Nanobody design against a DUF4279 domain-containing protein

The target was a DUF4279 domain-containing protein from Gimesia chilikensis: MAYFVSRADEAPLDPDRVESILSAGQSIVQWELVSTVPDLQGTCEFRSRMDQIAEVRVFTALISFEGDEDAILEFALWFQSQYDLPLVFGHPAAPAEIELTSIQTVEDLQSAMEDEWG

The starting nanobody, numbered sequentially along its chain, was: QVQLVESGGGLVQAGGSLRLSCAASGFTSSIFKAHWYRQAPGKEREWVAAIRWSDGSTHYADSVKGRFTISRDNAKNTVYLQMNSLKPEDTAVYYCNVITVENNEIFGEYWGQGTQVTVSA

Backbone model:
């Protein structure tokens, strides 16, 4: 669970919006809502265009990932395209989080990671 | 094993101030992000404020901007919420939430039990 996506303003993700997006996503496999009071926690797999897998875990304020890096990056960009507020892509060890709204492709995101994280 | 304990709640008159604390203990991981939420009787829980541990950056819900300040003490693993210019609408149970990391991986998300804040007119 190294990489994560969160809102740029650090507010929590809207649980109804997240559920709507992940339950309807064509590349999402086995979305399962795991509810505990008072929080939304759910899991799924994301299958990339190249059939690579990212495992997705949803917390209150962020989404964390395991699996194939290219699939993770593809998910992050796809999720930003579905979520109507600015998101950032990060890693706990990284010096900065990357704003996703201006990034178009996995290659652009990889370049931003290299530029910002070294 | 991981415990978050909120304190500092109480009864205060409108226009007054309170300082909430959330002390984290019982884990070897470190805090990565922390939030305050609140829930008034019969209402949905709402987010109040956030702080990122690495750089101390803060964010606030519009309803509390300019009145509330979230802060941290890294040495004590403690999150604070300074609440000024309190209004009756701020009456709620306040909860802290922390996300922790271990070995540069997201380790877990934890909630406190809450502390009651009551603001009288």
């Amino acid at each position: 669970m190294a990489y994560f996506v969160s809102r740029a303003d650090e507010a929590p993700l809207d649980p109804d919006r997240v559920e709507s997006i992940l339950s309807a996503g064509q590349s999402i496999v086995q979305w399962e809502l795991v509810s505990t009071v008072p929080d939304l926690q759910g899991t799924c797999e994301f299958r990339s265009r190249m059939d690579q897998i990212a495992e997705v875990r949803v917390f209150t304020a962020l989404i964390s990932f395991e699996g194939d890096e290219d699939a993770i990056l593809e998910f992050a960009l796809w999720f930003q395209s579905q979520y109507d507020l600015p998101l950032v892509f990060g890693h706990p060890a990284a010096p900065a989080e990357i704003e996703l709204t201006s990034i178009q492709t996995v290659e652009d995101l990889q370049s931003a990671m290299e530029d910002e994280w070294g | 094993q991981v415990q978050l304990v909120e304190s500092g709640g109480g009864l205060v008159q409108a226009g007054g101030s309170l300082r909430l604390s959330c002390a984290a203990s019982g884990f070897t991981s470190s805090i990565f992000k922390a939030h305050w939420y609140r829930q008034a009787p019969g209402k949905e829980r709402e987010w109040v404020a956030a702080i990122r541990w690495s750089d101390g950056s803060t964010h606030y819900a519009d309803s509390v901007k300019g009145r509330f300040t979230i802060s941290r003490d890294n040495a004590k693993n403690t999150v604070y919420l300074q609440m000024n210019s309190l209004k009756p609408e701020d009456t709620a149970v306040y909860y802290c939430n922390v996300i922790t990391v271990e070995n540069n991986e997201i380790f877990g998300e934890y909630w406190g039990q809450g502390t009651q804040v009551t603001v009288s007119a």

All structures and binding outcomes described here were predicted by computation, and none was measured in an assay.

Trial 1 made the binder changes R52→Y/V101→M, and predicted affinity decreased. In CDR2, the salt bridge from R52 to target E97 became a hydrogen bond from tyrosine. In CDR3, V101 had rested against target P92, which methionine only grazed. Binder K33 also lost contact with target F4, and binder H59 with target D9. Either change could have been responsible, and the starting design remained the parent sequence.

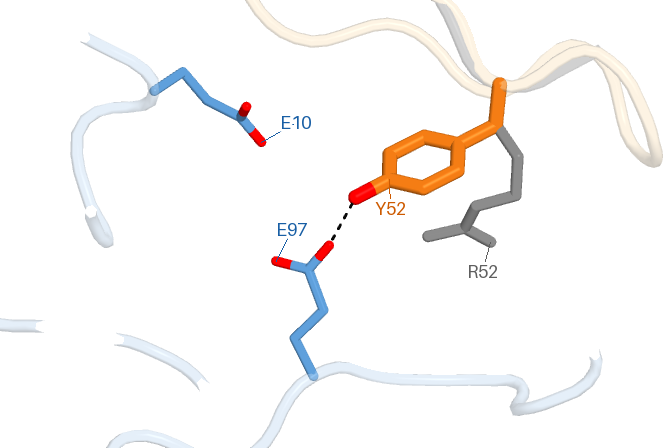
R52→Y near target E10 and E97, with the old binder overlaid on the new pose, the old side chain gray, the new one orange and target residues blue. In every panel, a dashed line is a polar contact in that particular model; only those that persist from model to model count as bonds in the text.

In trial 2, N104→S/E109→K gave a much poorer predicted binder. E109 in CDR3 had packed against target D39, F59 and T60 and formed hydrogen bonds to the backbone and side chain of T60. Lysine kept only the F59 contact. Binder S104 made a backbone hydrogen bond to target H91 in place of asparagine's packing. The lysine side chain cannot accept hydrogen bonds as a carboxylate does, which may have contributed to the decline.

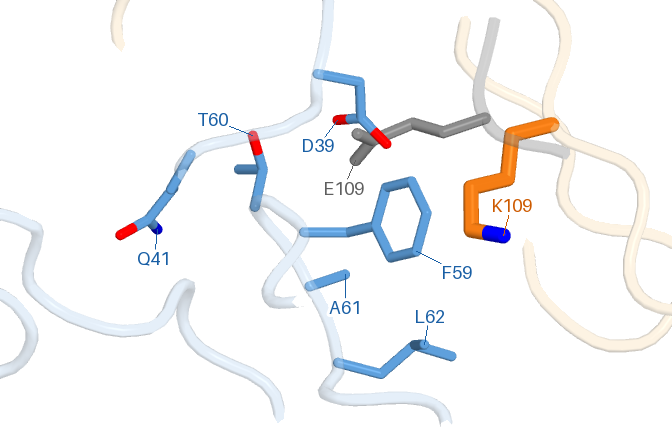
E109→K with target D39, F59 and T60.

Trial 3 introduced I106→L/E109→N, and the modelled interface deteriorated. Binder I106 had lain against target F59, L62 and S64, whereas leucine met target F4 and P92 and formed a main-chain hydrogen bond with M1. The shorter N109 hydrogen-bonded to target D39 but gave up F59 and T60. Both CDR3 positions thus left the target patch around F59, and their new contacts apparently did not compensate.

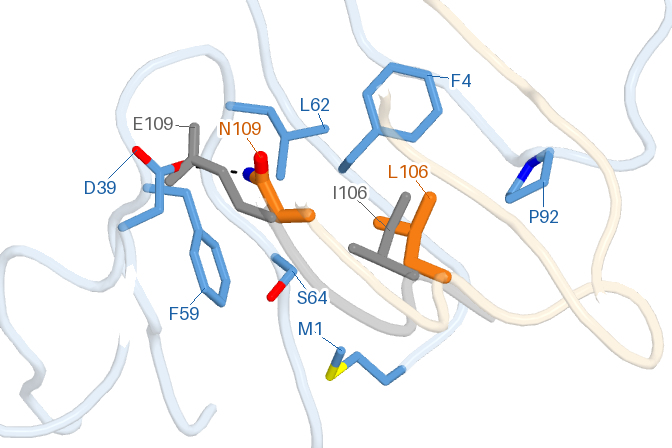
I106→L/E109→N among target M1, F4, D39, F59 and P92.

With N104→D/E109→K in trial 4, predicted affinity decreased sharply. Binder D104 only brushed target A2, H91 and A93. K109 reached target D39 and F59, but the hydrogen bonds to T60 disappeared again, as did the contact between binder W111 and target T60. A similar result with two different substitutions at 104 pointed toward the shared lysine, although it was never tested alone.

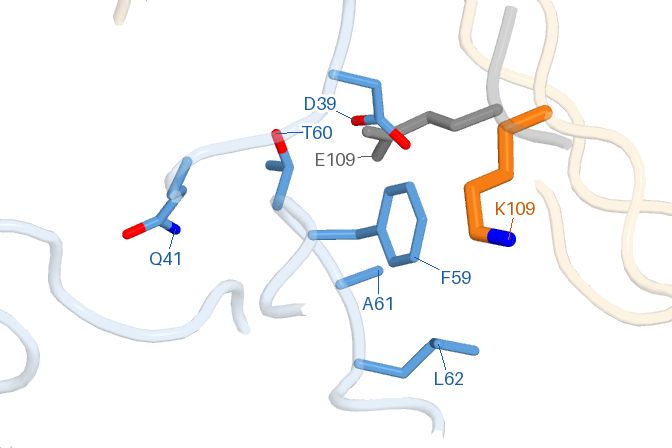
E109→K beside target D39, Q41, F59 and T60.

Trial 5, A50→H/H59→R, produced a poorer predicted binder. In CDR2, H50 contacted target E10 as alanine had, while R59 replaced histidine's packing against target D9 and E10 with a salt bridge to E10. The binder's framework contacts shifted too: Y37 gained a hydrogen bond to the target E10 backbone, and W47 lost target P12. The two larger side chains may have disturbed the fit of this target loop despite the favorable charge pairing.

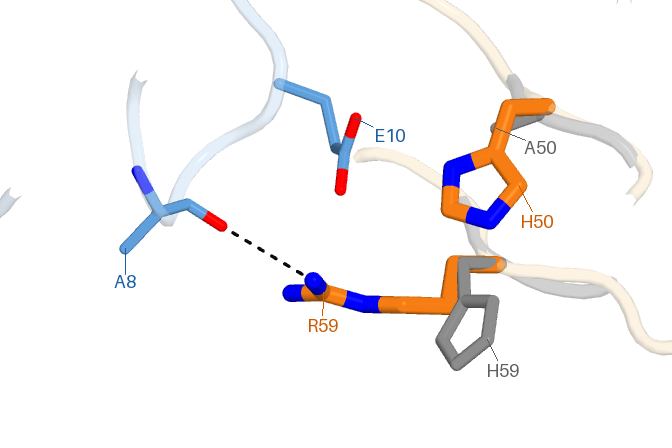
A50→H/H59→R near target A8 and E10, with the old binder overlaid on the new pose.

The changes in trial 6 were A50→Y/R52→E, and predicted affinity decreased. Binder Y50 still touched target E10, but E52 lost the salt bridge to target E97 and found no lasting partner. Binder W47 again separated from target P12. An acid near two target glutamates was plausibly unfavorable, as was extra bulk at 50, but the effects could not be separated.

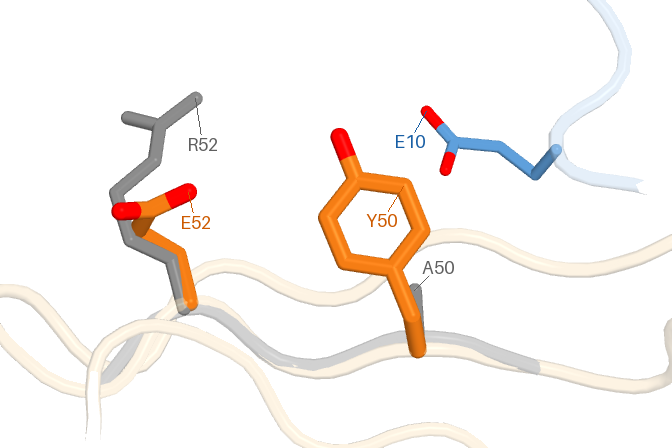
A50→Y/R52→E near target E10, with the old binder overlaid on the new pose.

Trial 7 combined F32→Y/E109→L, and the modelled interface deteriorated greatly. In CDR1, Y32 preserved the ring's contacts with target F4 and P92 and added a hydrogen bond to target E97. Binder L109 lay against target D39 and F59, but its nonpolar side chain could not hydrogen-bond to T60. That loss seemed the likelier cause.

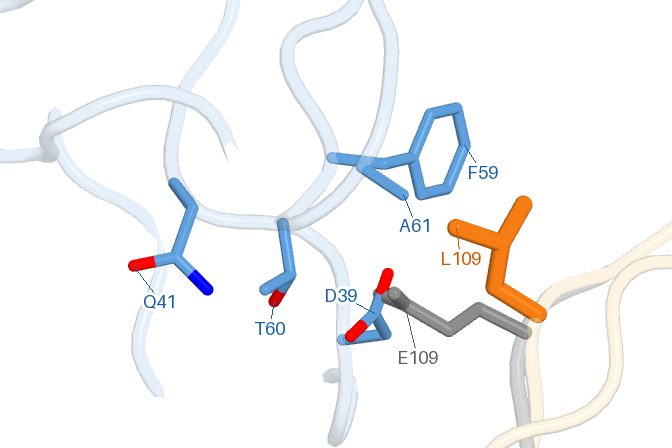
E109→L with target D39, F59 and T60.

Trial 8 combined F32→H/R52→T, and predicted affinity increased. Binder H32 stayed against target F4 and P92, while the small T52 gave up the salt bridge to target E97 and only grazed E10. In CDR3, F107 gained contacts with target A2, F4 and F59, and I106 lost target S64. The new aromatic packing may have supplied the gain, and the salt bridge from 52 was evidently dispensable. Both changes entered the parent sequence.

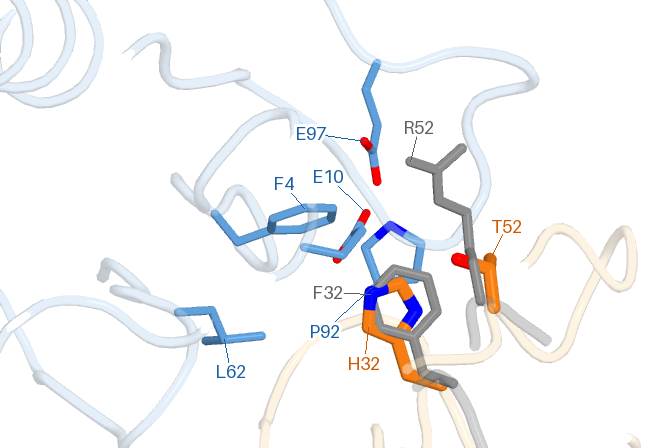
F32→H/R52→T among target F4, E10, P92 and E97.

In trial 9, N104→K/G108→R made a poorer predicted binder than the new parent sequence. Binder K104, like the asparagine before it, only skimmed target A2, H91 and A93. G108 had lightly touched target F59, and arginine there made no persistent contact. These small differences did not explain the result.

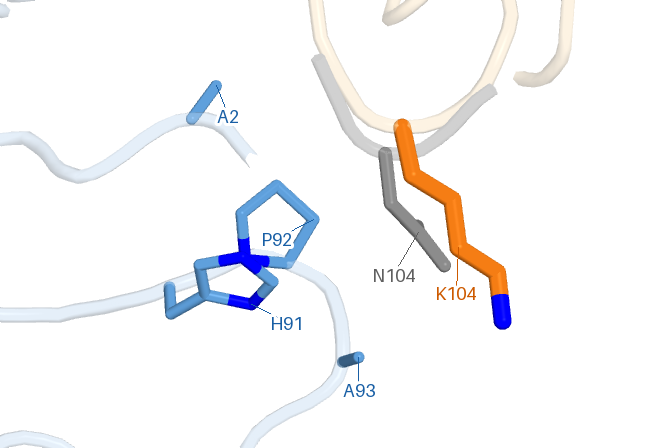
N104→K near target A2, H91, P92 and A93.

With H32→F/G108→S in trial 10, the modelled interface improved. The restored binder F32 contacted target L62 as well as F4 and P92, while S108 touched target F59 as lightly as glycine had. Phenylalanine probably suited this hydrophobic patch better than the more polar histidine, and serine may have restricted the flexibility of CDR3. The parent sequence now differed from the start by R52→T/G108→S.

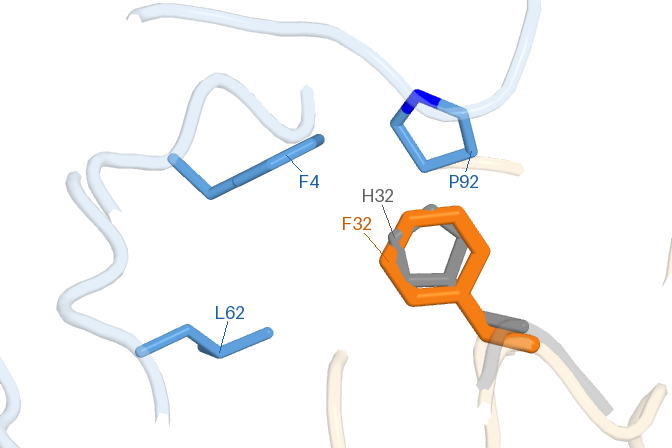
H32→F with target F4, L62 and P92.

Trial 11 tested F107→T/E109→D, and predicted affinity decreased steeply. Binder F107 had nestled among target A2, F4, F59, L62, S64 and P92, and threonine held none of these contacts, although neighboring I106 picked up target F4 and L62. Binder D109 retained the negative charge and the hydrogen bonds to target T60, with less packing. Removing the large ring from a mostly hydrophobic surface was therefore the more likely cause.

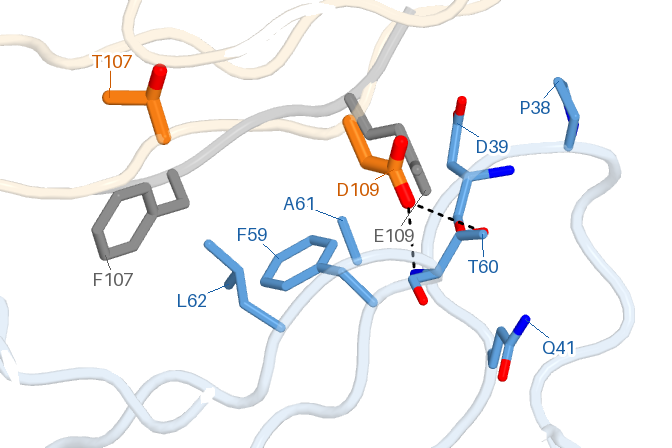
F107→T/E109→D near target D39, F59, T60 and L62.

Trial 12, K33→H/A50→H, yielded a far poorer predicted binder. K33 in CDR1 had formed salt bridges with target E10 and E97, whereas the shorter, mostly neutral histidine scarcely reached E10. Binder H50 packed more closely on target E10 than alanine had, but W47 lost that residue, and binder N104 lost its main-chain hydrogen bond with target A2. The loss of a positive charge between the two acids probably mattered most.

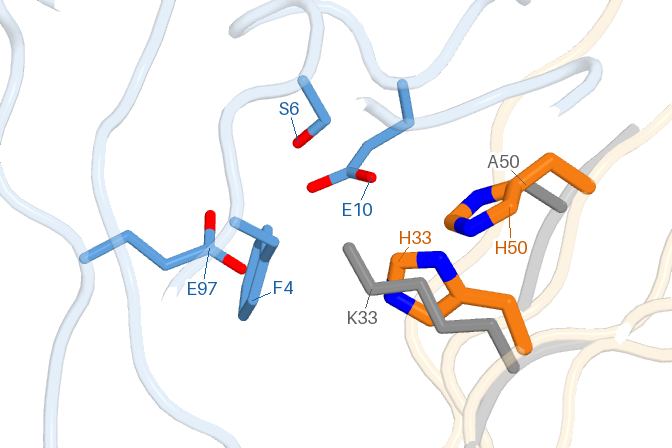
K33→H/A50→H with target S6, E10 and E97.

After N104→G/E109→Q in trial 13, the modelled interface deteriorated markedly. Binder G104 kept the main-chain bond with target A2. Q109 preserved the packing against target F59 and T60 and the hydrogen bonds to T60, and added one to the backbone of target D39. The contacts did not account for the outcome. The missing charge at 109 and a looser loop with glycine were both possible reasons.

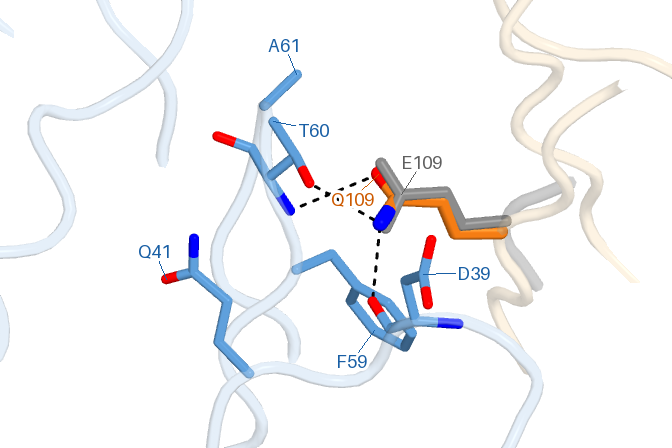
E109→Q beside target D39, F59 and T60.

In trial 14, K33→N/S108→Q caused a large decrease in predicted affinity. Binder N33 had no stable contact with the target, so the salt bridges to E10 and E97 vanished, and binder W47 also lost target E10. Q108 remained as marginal to target F59 as serine had been. Together with trial 12, this suggested that position 33 needed a long, positively charged side chain.

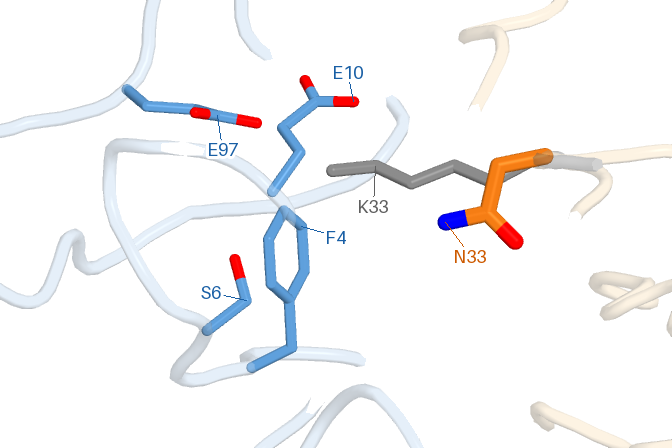
K33→N with target F4, S6, E10 and E97.

Trial 15 introduced F32→Y/E109→V and gave a poorer predicted binder. Binder Y32 held target F4 and P92 but not L62. V109 contacted target D39 and F59 without glutamate's hydrogen bonds to T60. Binder N104, F107 and W111 also lost their respective contacts with target A2, F59 and T60, consistent with a wider loosening in and around CDR3.

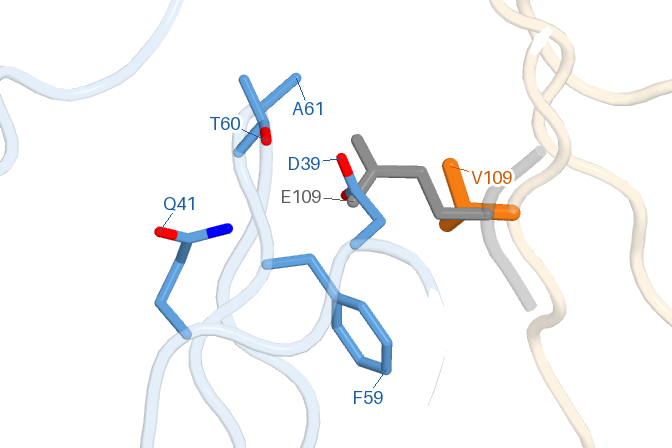
E109→V near target D39, F59 and T60.

The changes in trial 16 were H59→Y/S108→G, and the modelled interface deteriorated. Little altered locally: binder Y59 lay against target D9 and E10 as histidine had, and G108 still grazed target F59. However, binder F32 lost target L62 and F107 lost target A2 and F4, while I106 moved onto target L62 and S64. This fitted an indirect role for S108 in positioning the loop, though the tyrosine could also have contributed.

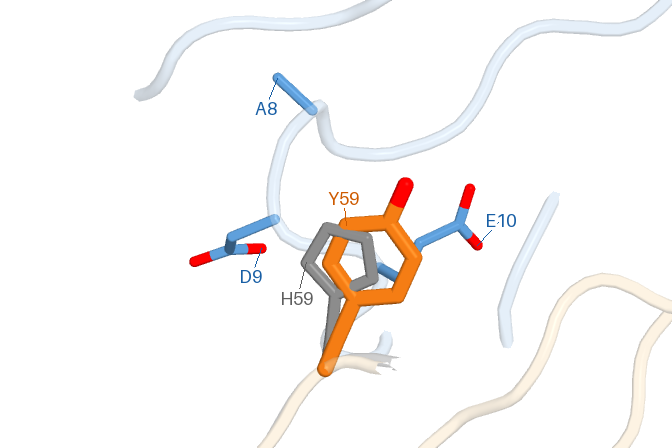
H59→Y with target A8, D9 and E10.

With H35→N/E105→F in trial 17, predicted affinity decreased greatly. Both binder positions made only glancing contacts before and after, 35 with target A61 and 105 with target M1 and A2. Elsewhere, binder K33 lost its salt bridge to target E97, and H59 lost target D9. The damage may have been indirect, perhaps because H35 had helped to orient nearby side chains.

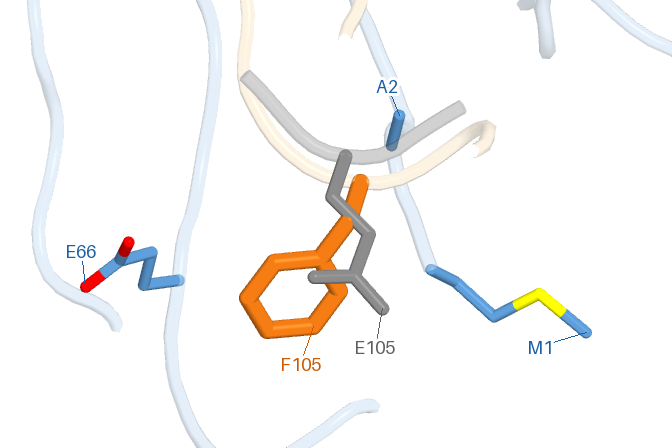
E105→F near target M1, A2 and E66.

Trial 18 tested K33→R/S57→R and gave a better predicted binder. Binder R33 kept the salt bridges to target E10 and E97 and added a hydrogen bond to target S6. In CDR2, S57 had lacked a regular partner, whereas arginine bridged to the same two glutamates. Binder T52 gained a hydrogen bond to target E10 as W47 lost contact with it. The extra positive charge and hydrogen bonding probably suited this acidic site, though neither change was isolated. Both were kept.

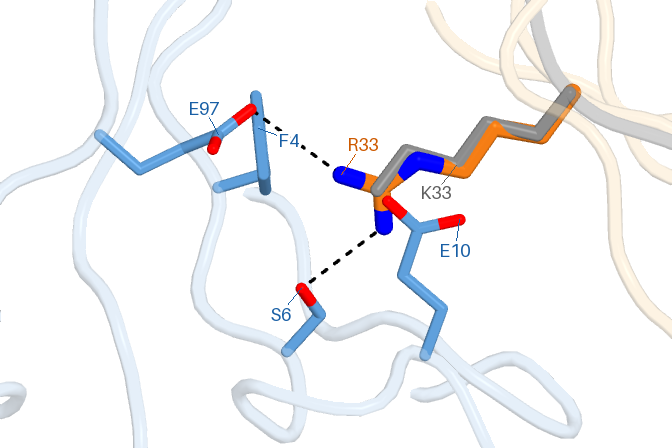
K33→R with target F4, S6, E10 and E97.

The best design overall came from trial 18 and carried K33→R/R52→T/S57→R/G108→S. It was a far better predicted binder than the start, and its interface was modelled with confidence. Its sequence was: QVQLVESGGGLVQAGGSLRLSCAASGFTSSIFRAHWYRQAPGKEREWVAAITWSDGRTHYADSVKGRFTISRDNAKNTVYLQMNSLKPEDTAVYYCNVITVENNEIFSEYWGQGTQVTVSA

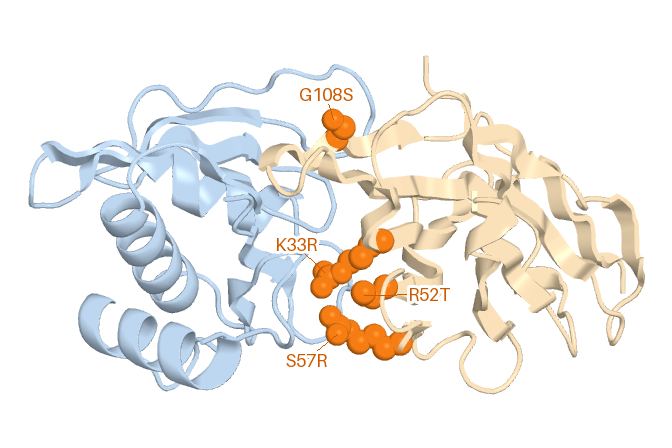
The whole final complex, with the target pale blue, the binder pale orange and side chains that differ from the start shown as orange spheres.

The predictions favored long, positive side chains facing target E10 and E97: lysine or arginine at binder position 33, with arginines at both 33 and 57 in the best design. Nearby, they favored small residues at binder positions 50 and 52 and retention of H35 and H59. The hydrophobic target surface around F4, F59, L62 and P92 was best matched by phenylalanines at binder positions 32 and 107, supported by I99 and V101 and possibly positioned by S108. At target T60, the favored partner was binder E109, since every design that replaced it fared worse. The binder's framework aromatics completed the interface, with Y37 and W47 against target P12 and W111 against target D39 and T60.

Because changes always came in pairs, these preferences for single positions remained inferences. On that basis, the predictions argued against shorter, neutral residues at binder position 33, bulk at 50, loss of the ring at 107 and replacement of glutamate at 109, even by side chains that kept its hydrogen bonds.